Antibody edits against CheD

The target is the probable chemoreceptor glutamine deamidase CheD from Natrialbaceae.

Target sequence: MAEPTPIQVGISEYDFSTDGRPLVTNGVGSCVVVVLVDDKASVSGMLHFMLPESRQTGNRDHDAKFADTGIEEMIAAFEAHGGRLTRAWAKLAGGASMFDFDGFDVPIGEQNVEAARDILAAQDVPLRATDVGGNEGRQVTFEPSSGDLLVKTADGGVRRL

Starting antibody Fv, each chain numbered sequentially: VH: EVQLVESGGGLVQPGGSLRLSCATSGYRNSYYVTHWVRQAPGKGLEWVASILYKRGKTNYNQRFKGRFTISLDKSKRTAYLQMNSLRAEDTAVYYCASNLFATSLYWGQGTLVTVSS VL: DIQMTQSPSSLSASVGDRVTITCRASQSLYYMELNLLHWYQQKPGKAPKVLISYASSLDSGVPSRFSGSGSGTDFTLTISSLQPEDFATYYCQHDNNGYTTFGQGTKVEIK

Predicted structure:
């Protein structure tokens, strides 16, 4: 049986699967991937955000770049696709420490993970699994049929969450 | 909303010491950085030091040769700038500023330090 | 360390003029689809106020006559029609992992 073509989610983007197609995103370094799922409605969302907090600007071109605006926008779109937040659950992946910085260590990956956790907790969305931190980039695939998050690293290792 | 309030400025004689305070509120994320930035009369902005709230790690502008020390009281969400061996050229408005990685700065109102006999 | 140079250091202009201020960085400020450069306005006796984040994103409440452009090392702040309240000093700024660097400032005065 042929595998359905995955839905590609770029950096600073989100998208949804309502027909069982997997969602995949690449280039997950210090960025964080948030998966949001309503099993009963068959709605699965994936967001790939880069930075923990917007400067509270009015520029909507940057909504999905940030955890605060990106998760808020993804939740609104989730509900527009028929998902109900009260039934939703989430998974996270990413937040690696990819580079040392001059000065002191201000780990953007950790900031992104903390932002995602705080925002999801404020919305009462349970986190079922996480694969965060470390020092390697990730490719992340979500399979709606199983509810599994697949995390692949450059060495070919695959973790299933 | 993020708010920063400086205090502790005043008149001090050359060679003296002064401690500035910056009380911070409104951050949800614990990885924010607090900066001290000064501005001498008629001059531009000069970065002095910073401290990461989460870990207490510090960084300094080397131009101050260890005369200034930044520190943190996490329970009060307050950063301090201890200034020793003050000179006339240290006369400035001292601003507290803060950000997360890569974001623009929030600013306090500034506190004036005058070093004069 | 990243050096940032603003030009001009000062200018005189009339109400209604188009004003352009440049900021050049000693190395690229591009990071993950963002230009990590911010613009601030400072009026006498006041703290700096952010105008533009990420080179081109206007902060909330900033008039549309302000705009920012540029990428990598070369950035521009433009005021399309100068107003009396725009006479101030303008700074570009970059934060590199807890080190903050400012341009030297550009003072805009009324002619």
């Amino acid at each position: 049986m042929a595998e359905p073509t995955p839905i590609q989610v770029g950096i600073s983007e989100y998208d949804f699967s309502t027909d069982g197609r997997p969602l995949v995103t690449n280039g997950v370094g210090s960025c964080v991937v948030v998966v949001l799922v309503d099993d009963k409605a068959s709605v699965s969302g994936m967001l790939h955000f880069m930075l923990p907090e917007s400067r509270q600007t009015g520029n909507r071109d940057h909504d999905a770049k940030f955890a605060d605006t990106g998760i808020e926008e993804m939740i609104a779109a989730f509900e527009a696709h028929g998902g109900r937040l009260t039934r939703a659950w989430a998974k996270l992946a990413g937040g690696a420490s990819m580079f040392d910085f001059d000065g002191f260590d201000v780990p953007i990956g950790e900031q992104n993970v903390e932002a995602a956790r705080d925002i999801l907790a404020a919305q009462d969305v349970p986190l079922r699994a996480t694969d965060v931190g470390g020092n390697e980039g990730r490719q992340v695939t979500f399979e709606p049929s199983s509810g599994d998050l697949l995390v692949k690293t450059a060495d070919g290792g695959v973790r299933r969450l | 909303e993020v708010q920063l309030v400086e205090s502790g400025g005043g008149l001090v004689q050359p060679g003296g010491s002064l401690r500035l305070s910056c009380a911070t509120s409104g951050y949800r994320n614990s990885y924010y950085v607090t900066h001290w930035v000064r501005q001498a009369p008629g001059k531009g902005l000069e970065w002095v030091a910073s401290i990461l709230y989460k870990r207490g790690k510090t960084n300094y502008n080397q131009r101050f040769k260890g005369r200034f020390t930044i520190s943190l009281d996490k329970s009060k969400r307050t950063a301090y700038l201890q200034m020793n061996s003050l000179r006339a050229e240290d006369t400035a408005v001292y601003y507290c500023a803060s950000n997360l990685f890569a974001t623009s700065l929030y600013w306090g109102q500034g506190t004036l330090v005058t070093v004069s006999s | 360390d990243i050096q940032m140079t603003q030009s001009p250091s000062s200018l005189s202009a009339s109400v209604g003029d188009r004003v352009t201020i440049t900021c050049r960085a000693s190395q690229s400020l591009y990071y993950m689809e963002l230009n990590l450069l911010h613009w601030y306005q400072q009026k006498p006796g006041k703290a700096p106020k952010v105008l533009i984040s990420y080179a081109s994103s206007l902060d909330s409440g900033v008039p549309s006559r302000f705009s920012g452009s540029g990428s990598g090392t070369d950035f521009t702040l433009t005021i399309s029609s100068l107003q009396p309240e725009d006479f101030a000093t303008y700074y570009c700024q970059h934060d590199n992992n807890g080190y903050t660097t400012f341009g030297q400032g550009t003072k805009v005065e009324i002619k």

All structures and binding effects here are computed, not measured.

Problem. Do histidine in place of heavy Arg55, arginine in place of heavy Ser104 and aspartate in place of light Glu33 compromise binding relative to the incumbent, currently the starting design? The old residues respectively salt-bridge target Glu110, hydrogen-bond to target Arg55 and graze target Met50 and Lys65.

Solution. Yes, predicted binding falls sharply, with no reliable pose. Losing the salt bridge and bringing two arginines together may both hurt.

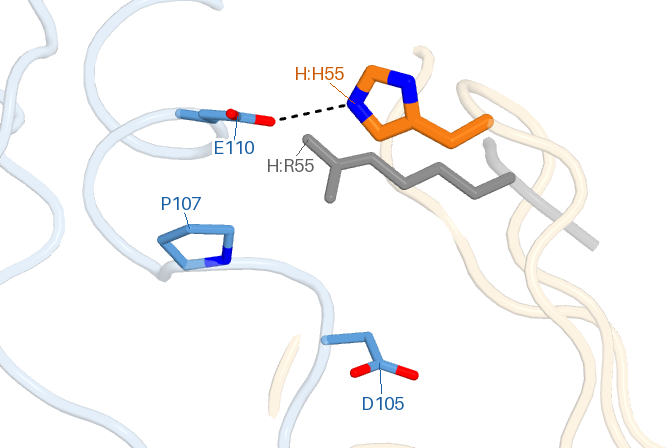
Histidine in place of heavy Arg55 near target Glu110, with old side chains gray, new ones orange and target residues blue. Throughout, dashed lines are the polar contacts of just the one model drawn; the discussion ignores those that don't recur across predictions.

Problem. Identify the impact of tyrosine in place of heavy Asn29, isoleucine in place of heavy Ala102 and valine in place of light Asn97. The asparagines hydrogen-bond to target backbone, heavy at Gln111 and light at Phe104 and Val106; the alanine brushes target Leu51.

Solution. Predicted binding strength decreases greatly, and the pose is uncertain. Removing two polar anchors may be responsible.

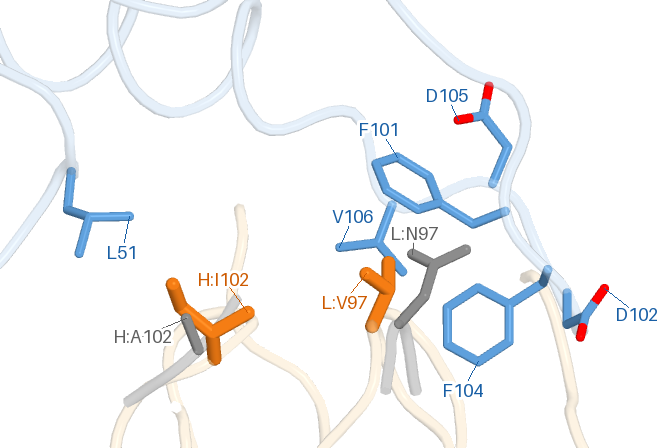
Light Val97 and heavy Ile102, overlaid on the incumbent's pose near target Leu51, Phe104 and Val106.

Problem. Would you keep a mutant with leucine in place of heavy Val33, asparagine in place of heavy Phe101 and leucine in place of light Tyr54? These respectively touch target Phe104; Phe101, Ile108 and Gln111; and Phe66.

Solution. Either way; predicted binding barely shifts, and the incumbent stays. Heavy Leu33 and Asn101 meet target Val106, the asparagine bonding to its backbone, while light Leu54 still touches target Phe66. New hydrogen bonds may offset lost packing on target Phe104.

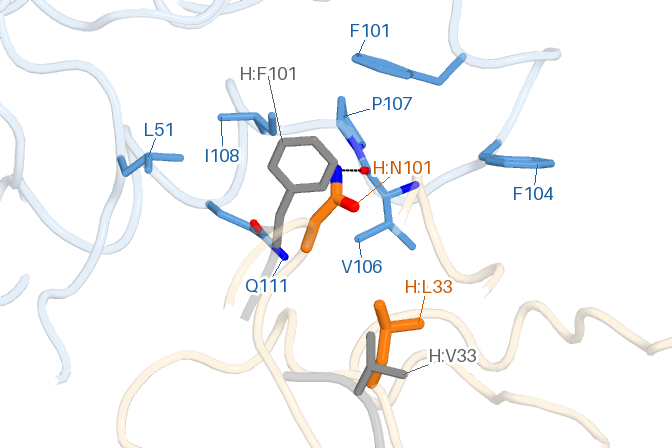
Heavy Asn101 and Leu33 near target Phe104, Val106 and Gln111.

Problem. Does binding survive methionine in place of heavy Leu52, arginine in place of heavy Ser104 and threonine in place of light Ser57? Leu52 rests on target Phe104, Ser104 bonds to target Arg55, and Ser57 skims target Asn59 and His62.

Solution. No, it is predicted to weaken severely, leaving no trustworthy pose. The other edits are conservative, so suspicion falls on heavy Arg104 facing a like charge.

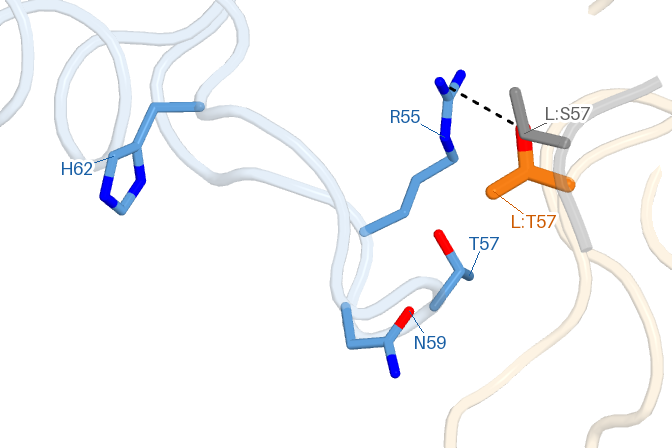
Light Thr57 near target Asn59 and His62.

Problem. Do tryptophan in place of heavy Phe101, leucine in place of heavy Ala102 and alanine in place of light Asn97 compromise binding? Phe101 lies against target Phe101 and Ile108, Ala102 grazes target Leu51, and Asn97 bonds to target backbone.

Solution. Yes, predicted binding is weaker. The tryptophan adds target Val106 but loses a backbone bond to target Gln111, the leucine only grazes, and the alanine packs without hydrogen bonding. Extra packing apparently cannot repay the lost bonds.

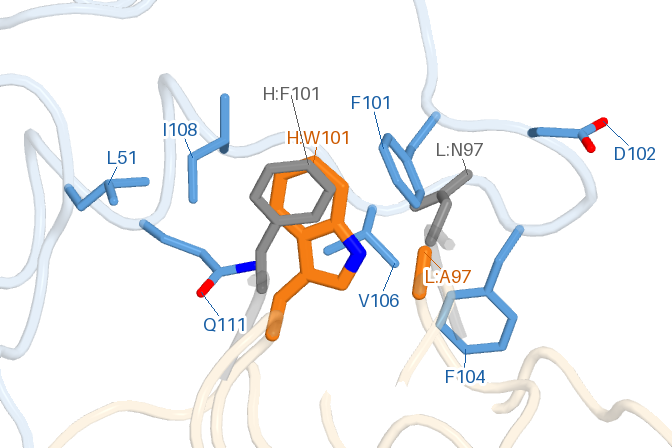
Heavy Trp101 and light Ala97 near target Phe101, Phe104 and Val106.

Problem. Identify the impact of asparagine in place of heavy Ser30, valine in place of heavy Thr58 and arginine in place of heavy Tyr106. They respectively hydrogen-bond to target Glu114, brush target Phe104 and lean on target Arg55.

Solution. Computed binding strength drops steeply, with no dependable pose. Disturbed bonds to target Glu114 or repulsion from target Arg55 could explain it.

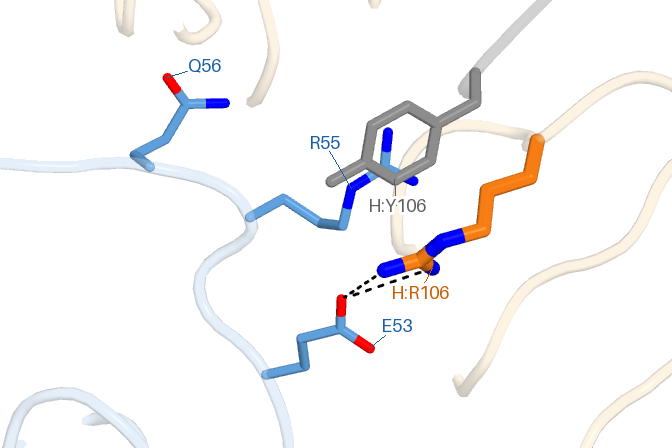
Heavy Arg106 near target Glu53, Arg55 and Gln56.

Problem. Would you keep a mutant with leucine in place of heavy Ser104, phenylalanine in place of heavy Tyr106 and glycine in place of light Ser60? Both heavy residues contact target Arg55; Ser60 skims target Gln56 through Gly58.

Solution. Drop it; predicted binding suffers badly, and no pose is convincing. Leucine is uncharged, so heavy position 104 may need smallness or a hydroxyl, beyond simply avoiding positive charge.

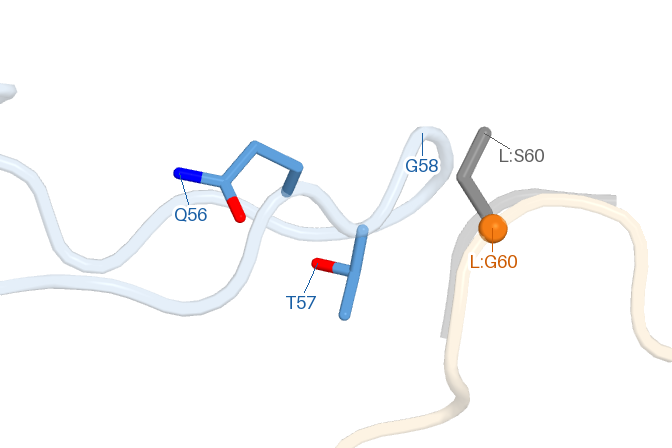
Light Gly60 near target Gln56, Thr57 and Gly58.

Problem. Does binding survive tyrosine in place of heavy Asn29, phenylalanine in place of heavy Tyr106 and arginine in place of light Tyr54? The originals respectively bond to target Gln111 and pack against target Arg55 and Phe66.

Solution. No, it weakens in the prediction. Heavy Tyr29 trades its hydrogen bond for packing on target Glu114 and Ala115, heavy Phe106 keeps its partner, and light Arg54 adds a bond to target Ser54's backbone. The lost Gln111 bond and reduced packing on target Phe104 probably outweigh the gains.

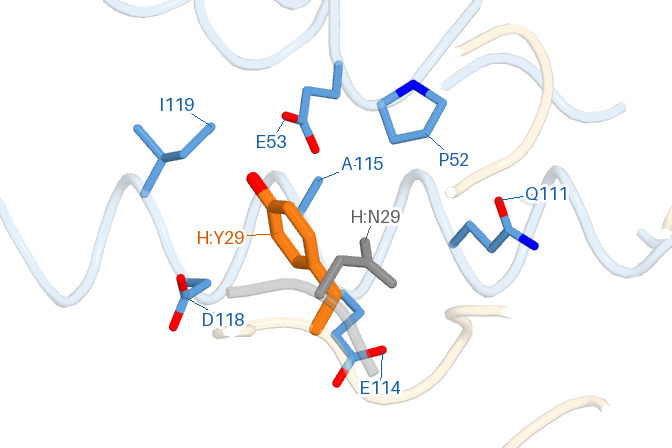
Heavy Tyr29 near target Gln111, Glu114 and Ala115.

Problem. Do arginine in place of heavy Ser50, methionine in place of heavy Phe101 and isoleucine in place of light Asn97 compromise binding? Ser50 grazes target Phe104, Asn97 bonds to its backbone, and Phe101 packs against target Phe101 and Ile108.

Solution. Yes, modelled binding declines. Heavy Arg50 salt-bridges target Asp105, but the methionine loses target Phe101 and the isoleucine hardly reaches target Phe104. One charge pair seems insufficient compensation.

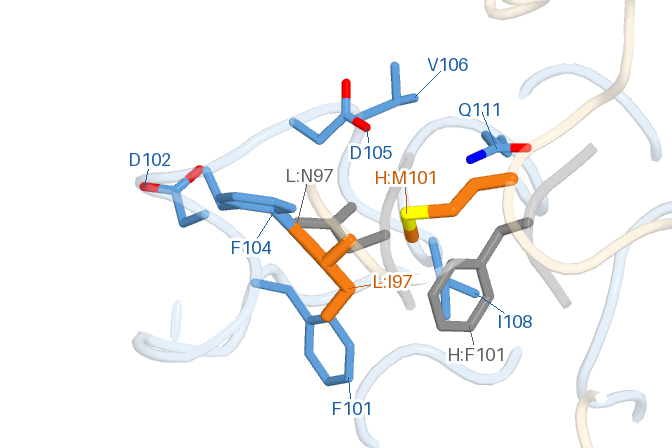
Heavy Met101 and light Ile97 near target Phe101, Phe104 and Ile108.

Problem. Identify the impact of glycine in place of both heavy Arg55 and heavy Phe101, with leucine in place of light Met32. These respectively engage target Glu110; Phe101, Ile108 and Gln111; and Met50.

Solution. Predicted binding strength decreases drastically, and the pose is unresolved. The glycines remove a charge pair and a hydrophobic contact, and may loosen their loops.

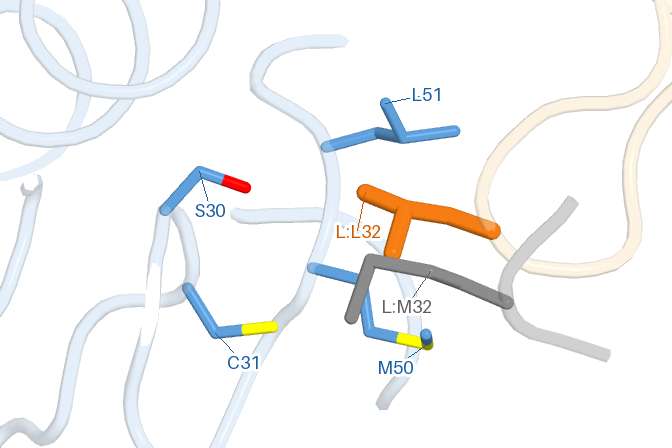
Light Leu32 near target Cys31, Met50 and Leu51.

Problem. Would you keep a mutant with arginine in place of light Ser57, glutamine in place of light Asp59 and serine in place of light Asn97? Ser57 skims target Asn59 and His62, Asp59 grazes target Arg55 and Thr57, and Asn97 bonds to the target's Phe104 and Val106 backbone.

Solution. Keep it; predicted binding improves, making this the incumbent. Light Arg57 salt-bridges target Asp61 and Asp63, and light Gln59 bonds to target Arg55's backbone. Light Ser97 merely packs on target Phe104, so the asparagine's bonds appear dispensable when other contacts compensate.

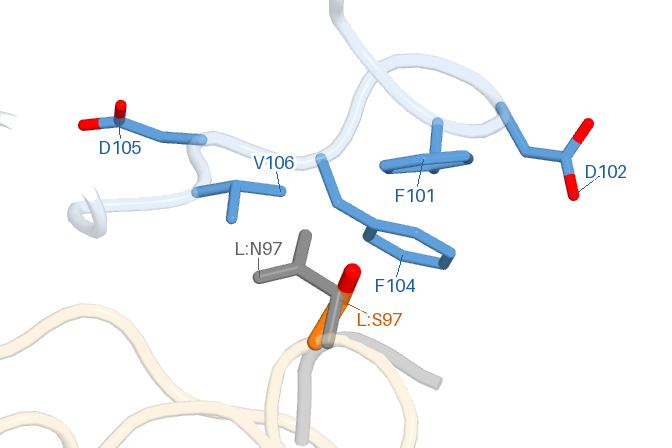
Light Ser97 near target Phe104 and Val106.

Problem. Does binding survive isoleucine in place of heavy Tyr31, lysine in place of heavy Arg55 and arginine in place of heavy Ser104? Tyr31 covers target Pro107, Glu110, Gln111 and Glu114; Arg55 now pairs with target Asp105 and Glu110; Ser104's backbone bonds to target Arg55.

Solution. No, predicted binding weakens greatly, without a credible pose. Lysine preserves the charge, so the lost aromatic ring or the recurring heavy Arg104 may matter more.

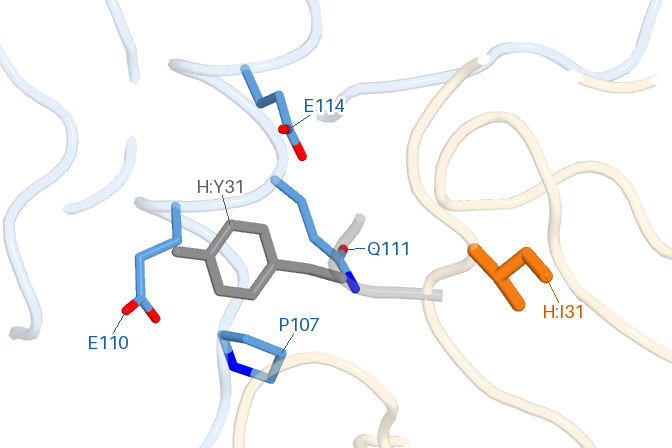
Heavy Ile31, overlaid on the incumbent's pose near target Pro107, Glu110, Gln111 and Glu114.

Problem. Do leucine in place of heavy Ala102 and isoleucine in place of heavy Thr103 compromise binding? The alanine has no stable partner; the threonine touches target Arg55.

Solution. No, the mutant is a predicted improvement and becomes the incumbent. The leucine reaches target Ile108, and the isoleucine spreads across target Pro52, Glu53 and Arg55, probably burying more nonpolar surface. The same leucine appeared in a weaker mutant, so its value may depend on accompanying edits.

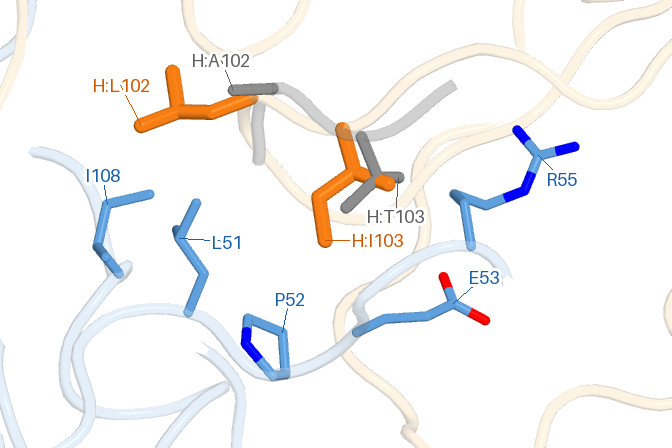
Heavy Ile103 and Leu102 near target Pro52, Arg55 and Ile108.

Problem. Identify the impact of methionine in place of heavy Leu105, phenylalanine in place of light Leu29 and asparagine in place of light Arg57. Leu105's backbone bonds to target Arg55, Leu29 brushes target Phe101, and Arg57 salt-bridges target Asp63 and touches target Phe66.

Solution. Predicted binding strength increases, and all three edits join the incumbent. Heavy Met105's backbone bonds to target Gln56, light Phe29 packs against target Phe101, and light Asn57 bonds to target Thr57's backbone. Aromatic packing and a rearranged hold on this loop may outweigh the lost salt bridge.

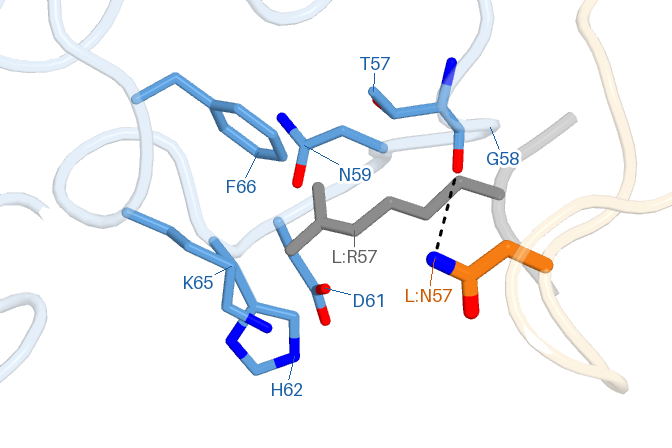
Light Asn57 near target Thr57, Gly58 and Phe66.

Problem. Would you keep a mutant with phenylalanine in place of heavy Tyr31, leucine in place of heavy Arg55 and proline in place of heavy Leu100? Tyr31 and Arg55 both bond to target Glu110; Leu100 rests on target Pro52 and Glu53.

Solution. Drop it; predicted binding suffers heavily, with no settled pose. Neither replacement facing target Glu110 can bond to its carboxylate, and proline may distort its loop.

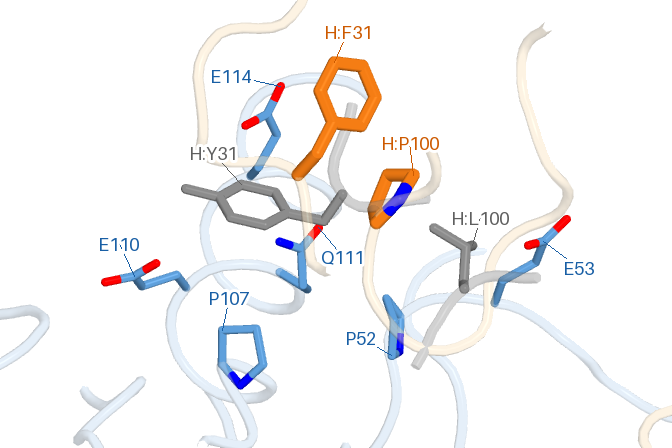
Heavy Phe31 and Pro100 near target Pro52, Glu53 and Glu110.

The best design, predicted to bind far better than the start, carries heavy Leu102, Ile103 and Met105 and light Phe29, Asn57, Gln59 and Ser97: VH: EVQLVESGGGLVQPGGSLRLSCATSGYRNSYYVTHWVRQAPGKGLEWVASILYKRGKTNYNQRFKGRFTISLDKSKRTAYLQMNSLRAEDTAVYYCASNLFLISMYWGQGTLVTVSS VL: DIQMTQSPSSLSASVGDRVTITCRASQSFYYMELNLLHWYQQKPGKAPKVLISYASNLQSGVPSRFSGSGSGTDFTLTISSLQPEDFATYYCQHDNSGYTTFGQGTKVEIK

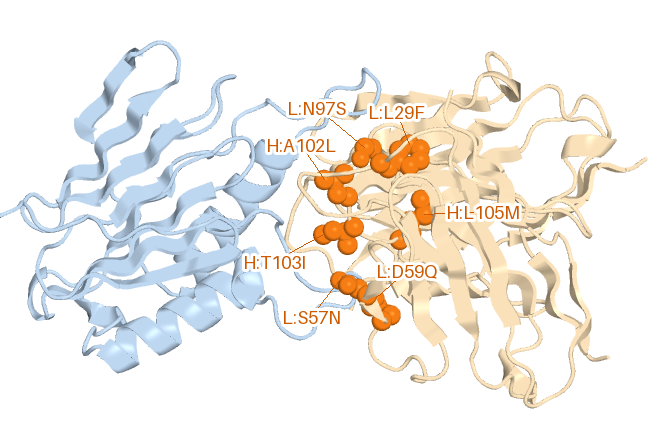
The final complex, target pale blue and binder pale orange, with changed side chains as orange spheres.

Although no edit was tested alone, the predictions favor polar partners for the target helix bearing Glu110, Gln111 and Glu114: heavy Asn29, Ser30, Tyr31 and Arg55. They favor hydrophobic side chains at heavy 100 through 103 and light 29, 31 and 32, covering target Met50 through Pro52, Phe99, Phe101 and Val106 through Ile108. The target loop around Gln56 and Thr57 appears to suit hydrogen bonds to its backbone from heavy Ser104 and light Asn57.

They disfavor replacing heavy Arg55, enlarging heavy Ser104, placing arginine at heavy 104 or 106 beside target Arg55, and putting tyrosine at heavy 29 or a nonpolar side chain at light 97.